Biochemist: The target is a bacterial DUF2158 domain-containing protein.

Its sequence is: MANYKVGSVVRLRSGGPDMTIKSIIGKEKKMPFTLIDAAWKDKGLNDGDPICVWFEGNTSKEDGFSLDLLDLIK

The starting minibinder is: GPPLRAAFIRLFADAGVKRTSYHILRVFLEHIERSEDEDPSEDFDSLAEVLSELIPEDRRAEFMSYLDQMKKMSKEELIEFLREILERMEQ

Computed backbone of the complex, before any changes:
């Protein structure tokens, strides 16, 4: 299993931009992280799935992805 | 009370975030029920901040008025209020 951690660079297996892992669902056990994680899990994500950030021009983007959809770049 | 509960649930339903709000409130309730701290103010502020991002800007003042009423509750009152809200939202 690839070593995904905060700061890792990943990409969707289908293509797209390189993204940086900002946080990992379930890793922080304190508020507000537990509340934020609950919102992501409502969208179908699970503990261990990353929240990723990337830029489109000057605009930062953020989303969560199932680990199964990602390739580790670095 | 009952009118505040109904208004709070209606706000989430109108905003289309009832299910997401349910999960957030459930996690929050579990946290404050287990906490030994009798002052939930910092935890409540965290809840308010997270939930406010779900609320459309034109409903934000209404949301804040409900939060102000909730802030007046003791910890025990807040727990019972949230239990009632979650029970209603499970329908």
């Amino acid at each position: 299993m690839a070593n995904y951690k905060v700061g890792s660079v990943v990409r969707l297996r289908s293509g797209g931009p390189d993204m940086t892992i900002k946080s990992i669902i379930g890793k922080e056990k304190k508020m507000p992280f537990t509340l934020i994680d609950a919102a992501w899990k409502d969208k179908g994500l699970n503990d261990g799935d990353p929240i990723c950030v990337w830029f489109e021009g000057n605009t930062s983007k953020e989303d969560g992805f199932s680990l199964d959809l990602l390739d580790l770049i670095k | 009370g009952p009118p505040l509960r109904a208004a709070f649930i209606r706000l989430f339903a109108d905003a289309g975030v009832k299910r997401t709000s349910y999960h957030i409130l459930r996690v929050f309730l579990e946290h404050i029920e287990r906490s030994e701290d009798e002052d939930p103010s910092e935890d409540f502020d965290s809840l308010a901040e997270v939930l406010s991002e779900l609320i459309p800007e034109d409903r934000r003042a209404e949301f804040m008025s409900y939060l102000d009423q909730m802030k007046k509750m003791s910890k025990e009152e807040l727990i019972e209020f949230l239990r009632e809200i979650l029970e209603r939202m499970e329908q």

Structural biologist: Every structure and binding outcome here is computed rather than measured.

Biochemist: The first candidate is F28A+E49M. On the binder, F28 in helix 2 touches target M31, while E49 in helix 3 has no steady partner. What happens?

Structural biologist: Computed binding goes up, and this becomes the working design. A28 meets target L35, M49 reaches target P32, and binder H31 picks up target T34. Methionine plausibly suits the nonpolar proline ring better than glutamate does, but either mutation could be responsible.

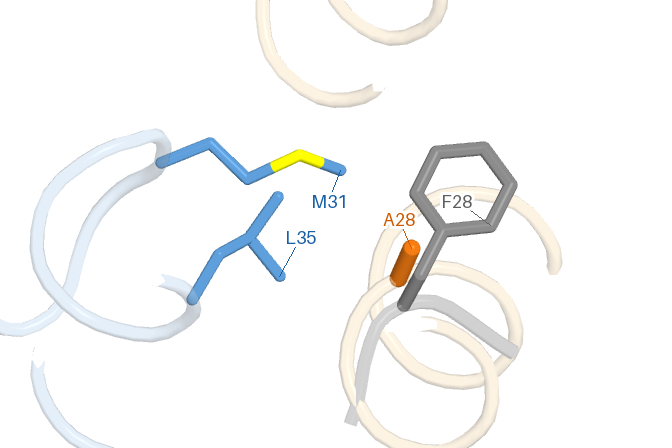
F28A beside target M31 and L35, with the old side chain gray, the new one orange and target residues blue. In every panel, a dashed line is a polar contact in that particular model; the text counts only contacts that most of the models share.

Biochemist: What about I24M+M49T? I24, in helix 2, rests against target L35 and A39, and M49 against P32.

Structural biologist: It is a poorer predicted binder. M24 keeps only L35, and T49 has no steady contact. Binder A28 and S46 also lose target L35 and M31, respectively. Thinner nonpolar packing is the likely cost.

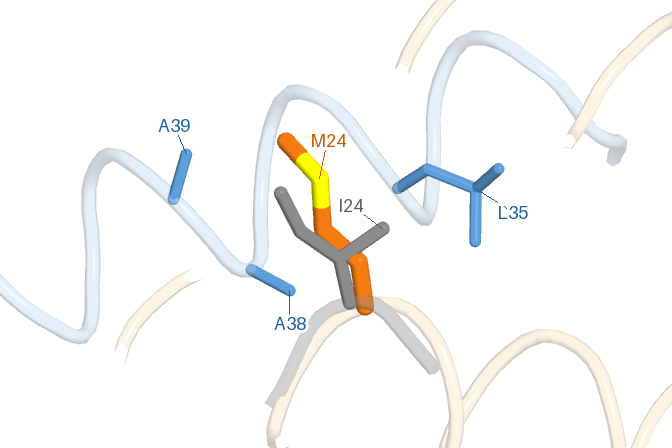
I24M with target L35, A38 and A39.

Biochemist: And L47E, where the helix 3 leucine touches target L35?

Structural biologist: Computed binding goes down sharply, with no reliable placement of the binder. Burying a charge against a leucine is probably too costly.

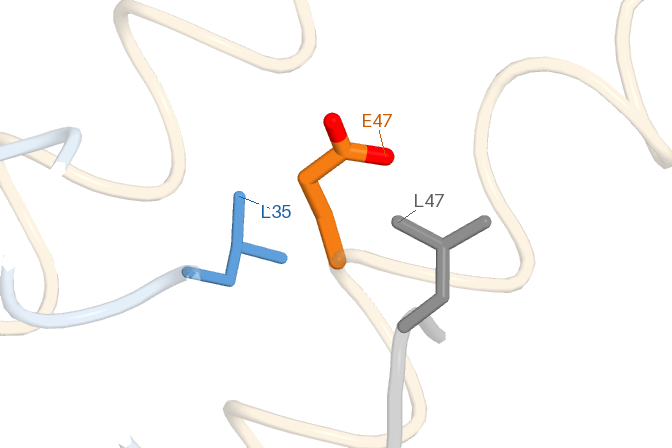
L47E beside target L35.

Biochemist: Next is I24V+H31E. I24 contacts target L35 and A39; H31, in helix 2, lies against target M31 and T34, hydrogen-bonding to the latter.

Structural biologist: Predicted binding is about level, so the working design stays. Both replacements preserve those contacts, and binder V27 adds target A38. Valine apparently supplies a similar branched shape, while glutamate can accept a hydrogen bond from threonine.

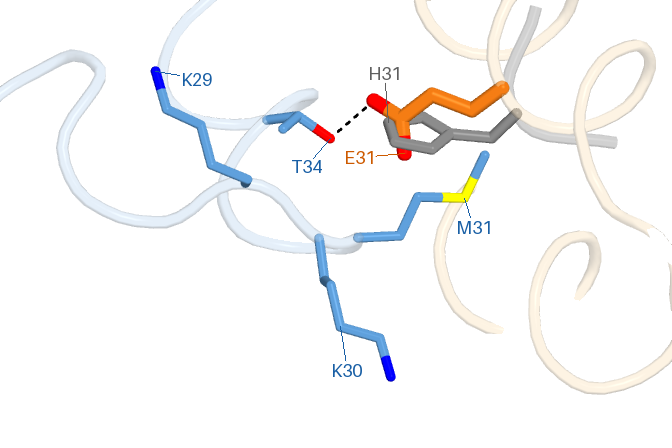
H31E with target K29, K30, M31 and T34.

Biochemist: How does H31F fare, changing that same neighbour of target M31 and T34?

Structural biologist: It is far less likely to bind, by the model, and no convincing complex emerges. Phenylalanine is bulkier and its ring cannot make the hydrogen bond to T34; either could matter.

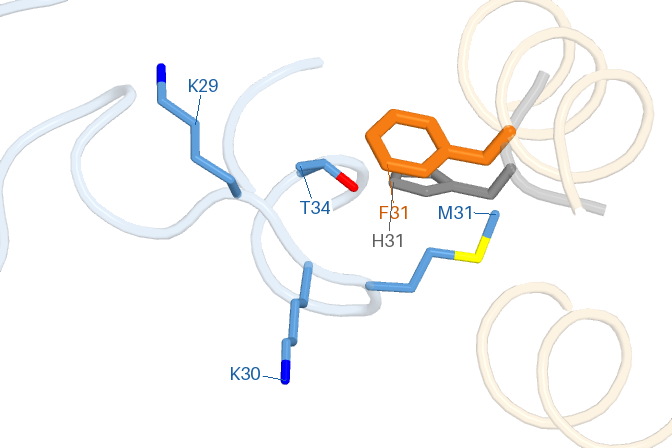
H31F with target K29, K30, M31 and T34.

Biochemist: Consider I24T+V27Y, both in helix 2. I24 meets target L35 and A39, and V27 meets T34 and L35.

Structural biologist: The pair is far inferior by the computed score, leaving the binding geometry uncertain. Threonine may bring unwelcome polarity beside L35, or tyrosine may crowd the target helix.

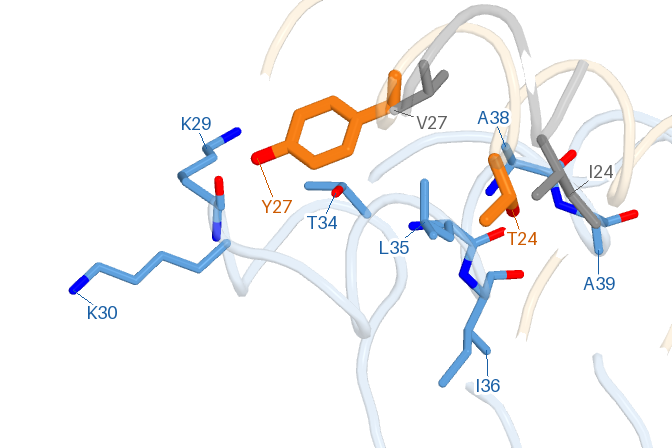
I24T+V27Y laid onto the earlier design's pose, with target residues including T34, L35, A38 and A39.

Biochemist: What of R19K+L47V? R19, in helix 2, forms a salt bridge with target D42 and hydrogen-bonds to its backbone; L47 touches target L35.

Structural biologist: This is predicted to destabilize the complex. K19 retains the salt bridge without the backbone bond. V47 touches target M31 and L35, but binder A28 loses L35. The missing bond or the shifted packing could explain the decline.

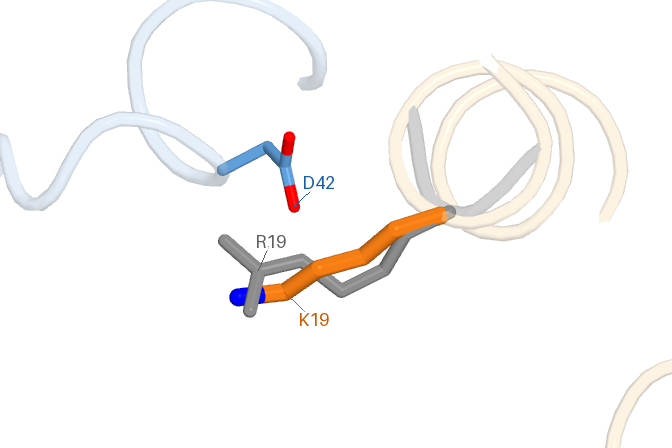
R19K beside target D42.

Biochemist: R19H+H31N changes the arginine paired with target D42 and the histidine against target M31 and T34. The result?

Structural biologist: Computed binding hardly moves, and neither mutation is kept. H19 hydrogen-bonds to D42; N31 touches M31 and hydrogen-bonds to T34. Binder V27 and I32 gain target A38 and M31, respectively, while A28 loses target L35. The salt bridge looks dispensable here, perhaps because polar contacts survive.

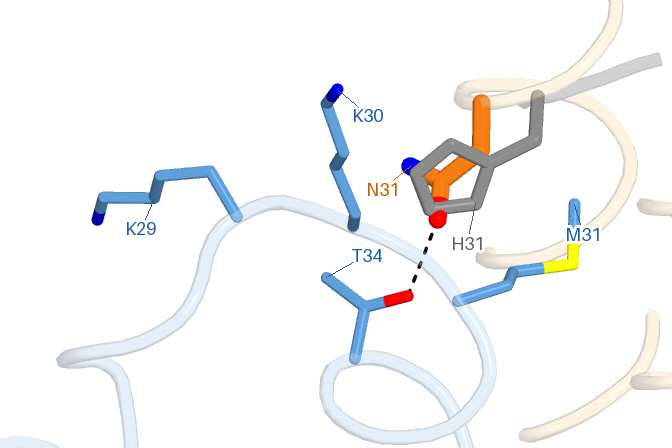
H31N with target K29, K30, M31 and T34.

Biochemist: And V27L+S46G? V27 sits against target T34 and L35, and S46, in helix 3, against M31 and P32.

Structural biologist: It is a much poorer predicted binder, without a dependable docking position. Leucine might not fit the valine's space, and glycine tends to weaken helices, but their effects cannot be separated.

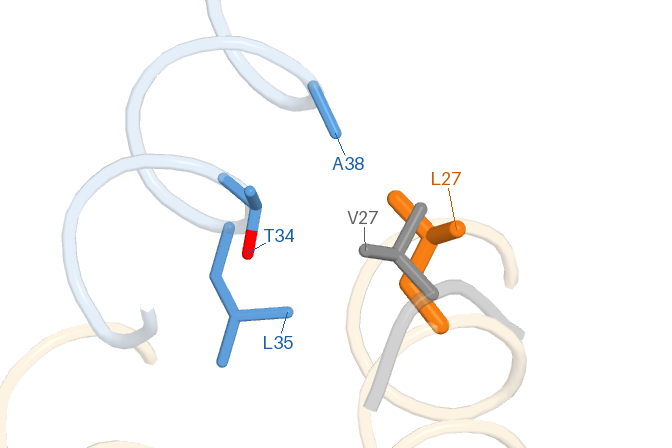
V27L with target T34, L35 and A38.

Biochemist: Now H23A+S46Y. H23, in helix 2, touches and hydrogen-bonds to target D42, while S46 contacts target M31 and P32.

Structural biologist: This is a better predicted binder and becomes the working design. A23 nestles against target A38, and Y46 keeps the serine's partners. The backbone of binder T20 gains a hydrogen bond to D42, though A28 loses target L35. Alanine may allow a closer approach, or tyrosine may cover more surface.

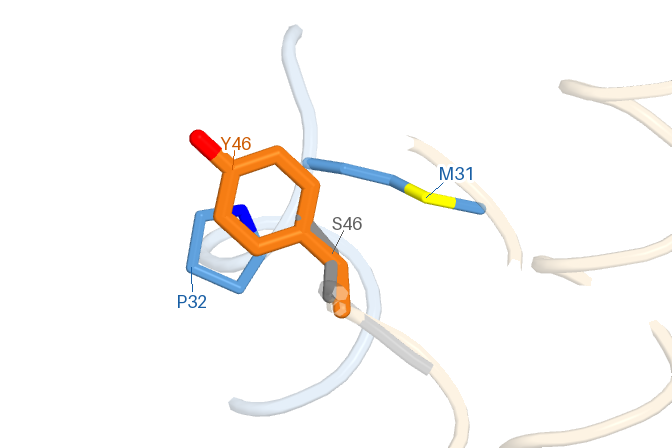
S46Y beside target M31 and P32.

Biochemist: What does H31E+Y46S do? H31 now touches target K30, M31 and T34, still with its hydrogen bond, and Y46 lies against M31 and P32.

Structural biologist: Predicted binding is essentially unchanged, so the working design stands. E31 keeps all but K30, S46 reaches both of the tyrosine's partners, and binder A23 adds target D42. This hints that H23A matters more than S46Y, although H31E clouds the comparison.

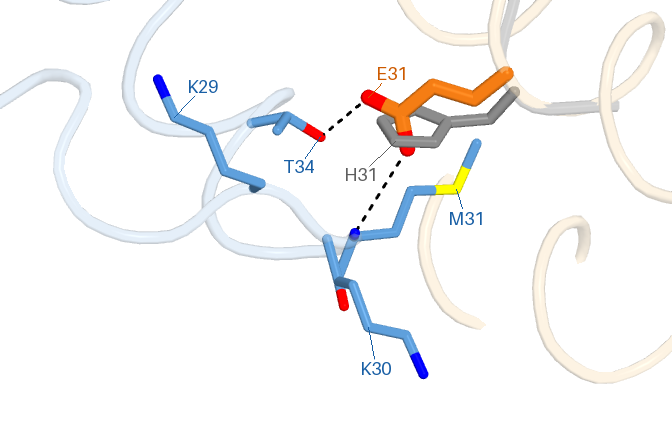
H31E with target K29, K30, M31 and T34.

Biochemist: Then R19P+H31T, replacing the salt bridge partner of target D42 and the neighbour of target K30, M31 and T34?

Structural biologist: Computed binding drops steeply, and the model cannot settle on an arrangement. Proline may distort helix 2, and threonine may be too short to reach T34.

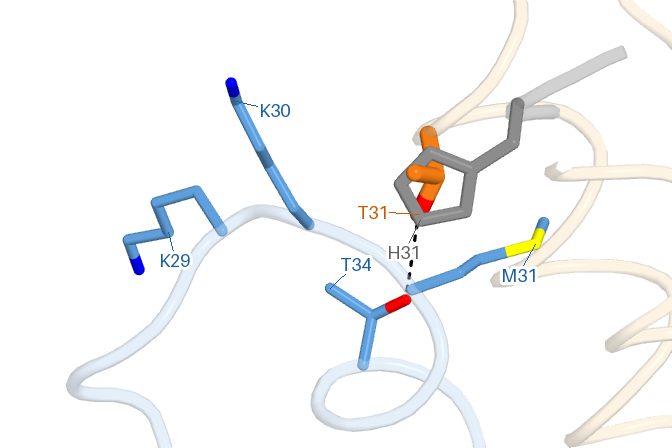
H31T with target K29, K30, M31 and T34.

Biochemist: How about I24F+D43V? I24 contacts target L35 and A39, and binder D43, in helix 3, touches target M31.

Structural biologist: By the model, it is far less likely to bind, and its contacts cannot be assigned. The aromatic ring could be too large beside A39, though replacing the aspartate may also contribute.

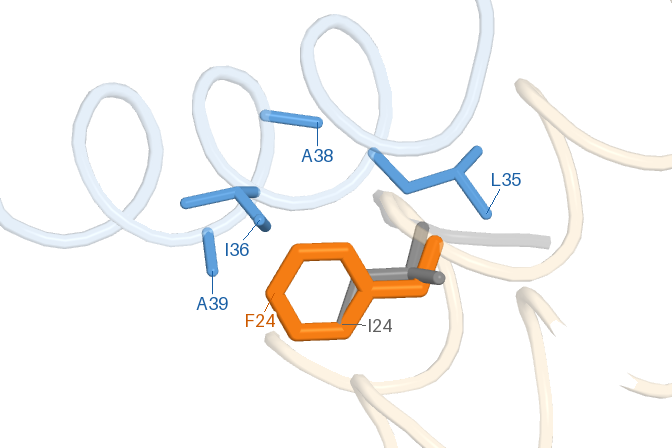
I24F laid onto the earlier design's pose, with target L35, I36, A38 and A39.

Biochemist: Take V27K+Y46L. V27 meets target T34 and L35; Y46 meets M31 and P32.

Structural biologist: These are predicted to destabilize the complex severely, leaving no trustworthy structure. Since position 46 accommodates both serine and tyrosine, I suspect the long, charged lysine beside L35, but leucine is not ruled out.

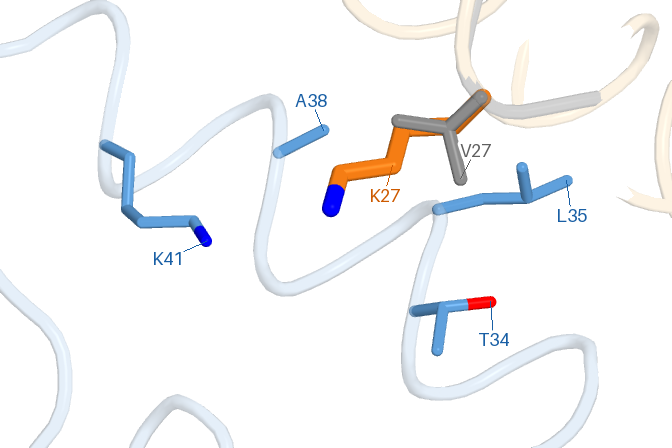
V27K laid onto the earlier design's pose, with target T34, L35, A38 and K41.

Biochemist: And T20N+L47R? T20, in helix 2, touches target A39 and hydrogen-bonds to D42 through both side chain and backbone. L47 rests on target L35.

Structural biologist: The candidate is far inferior by the computed score, with no clear binding mode. Arginine puts a charge beside L35, probably repeating the problem of L47E, and asparagine may disturb the bonds to D42.

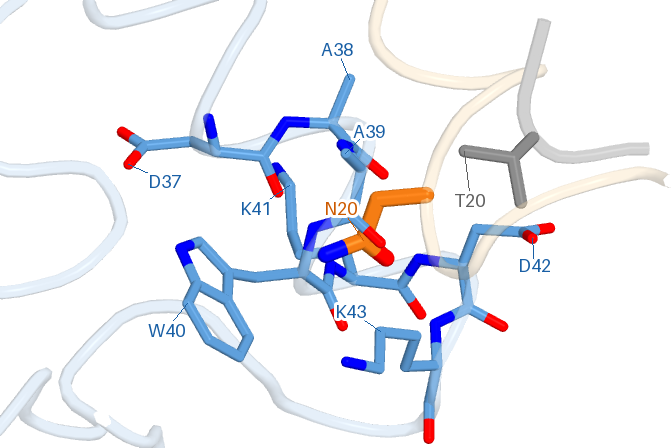
T20N laid onto the earlier design's pose, with target residues D37 through K43.

Biochemist: What does I24V do alone, at the contact with target L35 and A39?

Structural biologist: Computed binding holds about steady, and isoleucine stays. V24 reaches both partners, while binder A23 gains target D42 and V27 gains target A38. Isoleucine's extra carbon seems unnecessary.

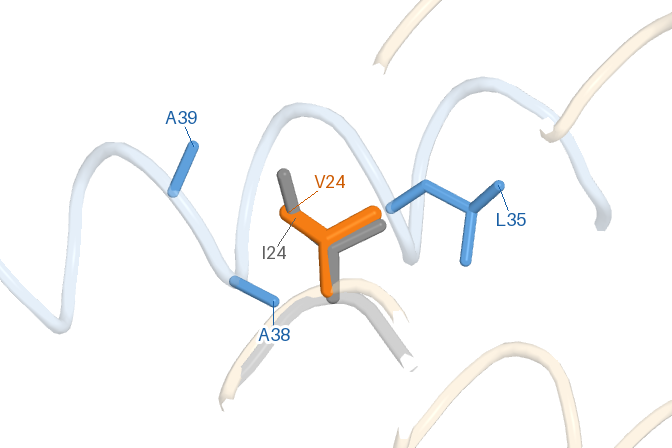
I24V with target L35, A38 and A39.

Biochemist: And R19S, where arginine makes the salt bridge to target D42?

Structural biologist: It is predicted to stabilize the complex and joins the working design. S19 hydrogen-bonds to D42, binder A23 gains D42, and V27 gains target A38. A short polar side chain may engage the aspartate with less loss of flexibility. The two added contacts also appear with I24V, so they alone do not explain the gain.

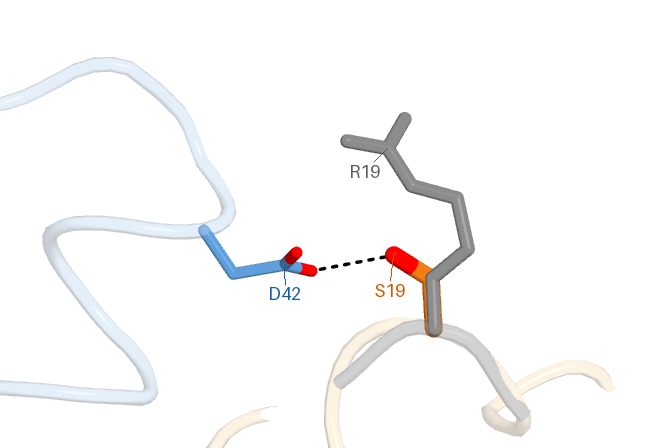
R19S beside target D42.

Biochemist: What about V27A+L47Q? V27 now touches target T34, L35 and A38, and L47 touches L35.

Structural biologist: It is a far poorer predicted binder, which the model cannot place with confidence. Both mutations probably strip nonpolar cover from L35, one by shrinking and the other by turning polar.

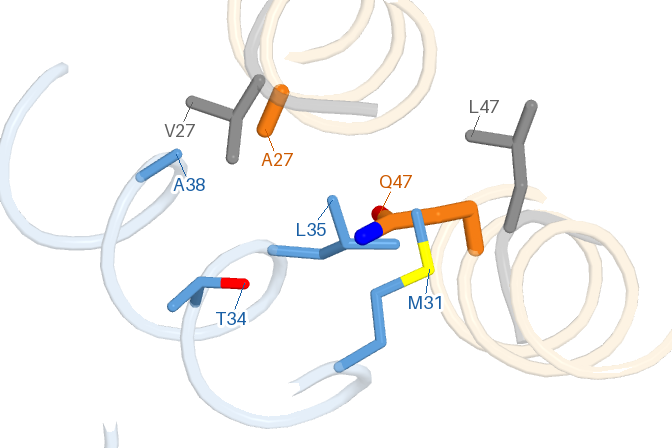
V27A+L47Q laid onto the earlier design's pose, with target M31, T34, L35 and A38.

Biochemist: Which design comes out best overall?

Structural biologist: The one carrying R19S+H23A+F28A+S46Y+E49M. It is a far better predicted binder than the start, with a confidently modelled interface.

Its sequence is: GPPLRAAFIRLFADAGVKSTSYAILRVALEHIERSEDEDPSEDFDYLAMVLSELIPEDRRAEFMSYLDQMKKMSKEELIEFLREILERMEQ

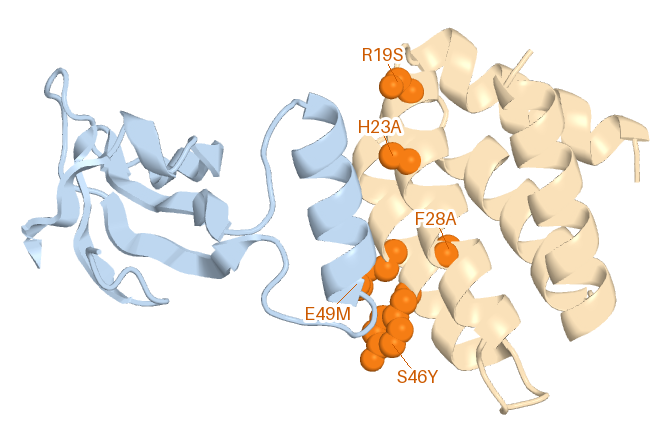
The final complex, with the target pale blue, the binder pale orange and side chains that differ from the start as orange spheres.

Biochemist: So what does this target want from a binder?

Structural biologist: The predictions favor a nonpolar cradle for target L35, built from binder I24, V27, L47 and V50. That means isoleucine or valine at 24, valine at 27 and leucine at 47. Alongside, binder D43, Y46 and M49 cover target M31 and P32, with serine apparently also acceptable at 46.

Around target D42, they favor small hydrogen-bonding residues, binder S19 and T20, with alanine at 23; a salt bridge is not required. At the other end, binder position 31 suits a polar side chain that can bond to target T34, such as histidine, glutamate or asparagine.

The clearest things to avoid are glutamate at 47 and phenylalanine at 31. Paired mutations also argue, less certainly, against bulkier or polar residues in the cradle, shrinking 27 or 47, and proline or glycine in the contacting helices.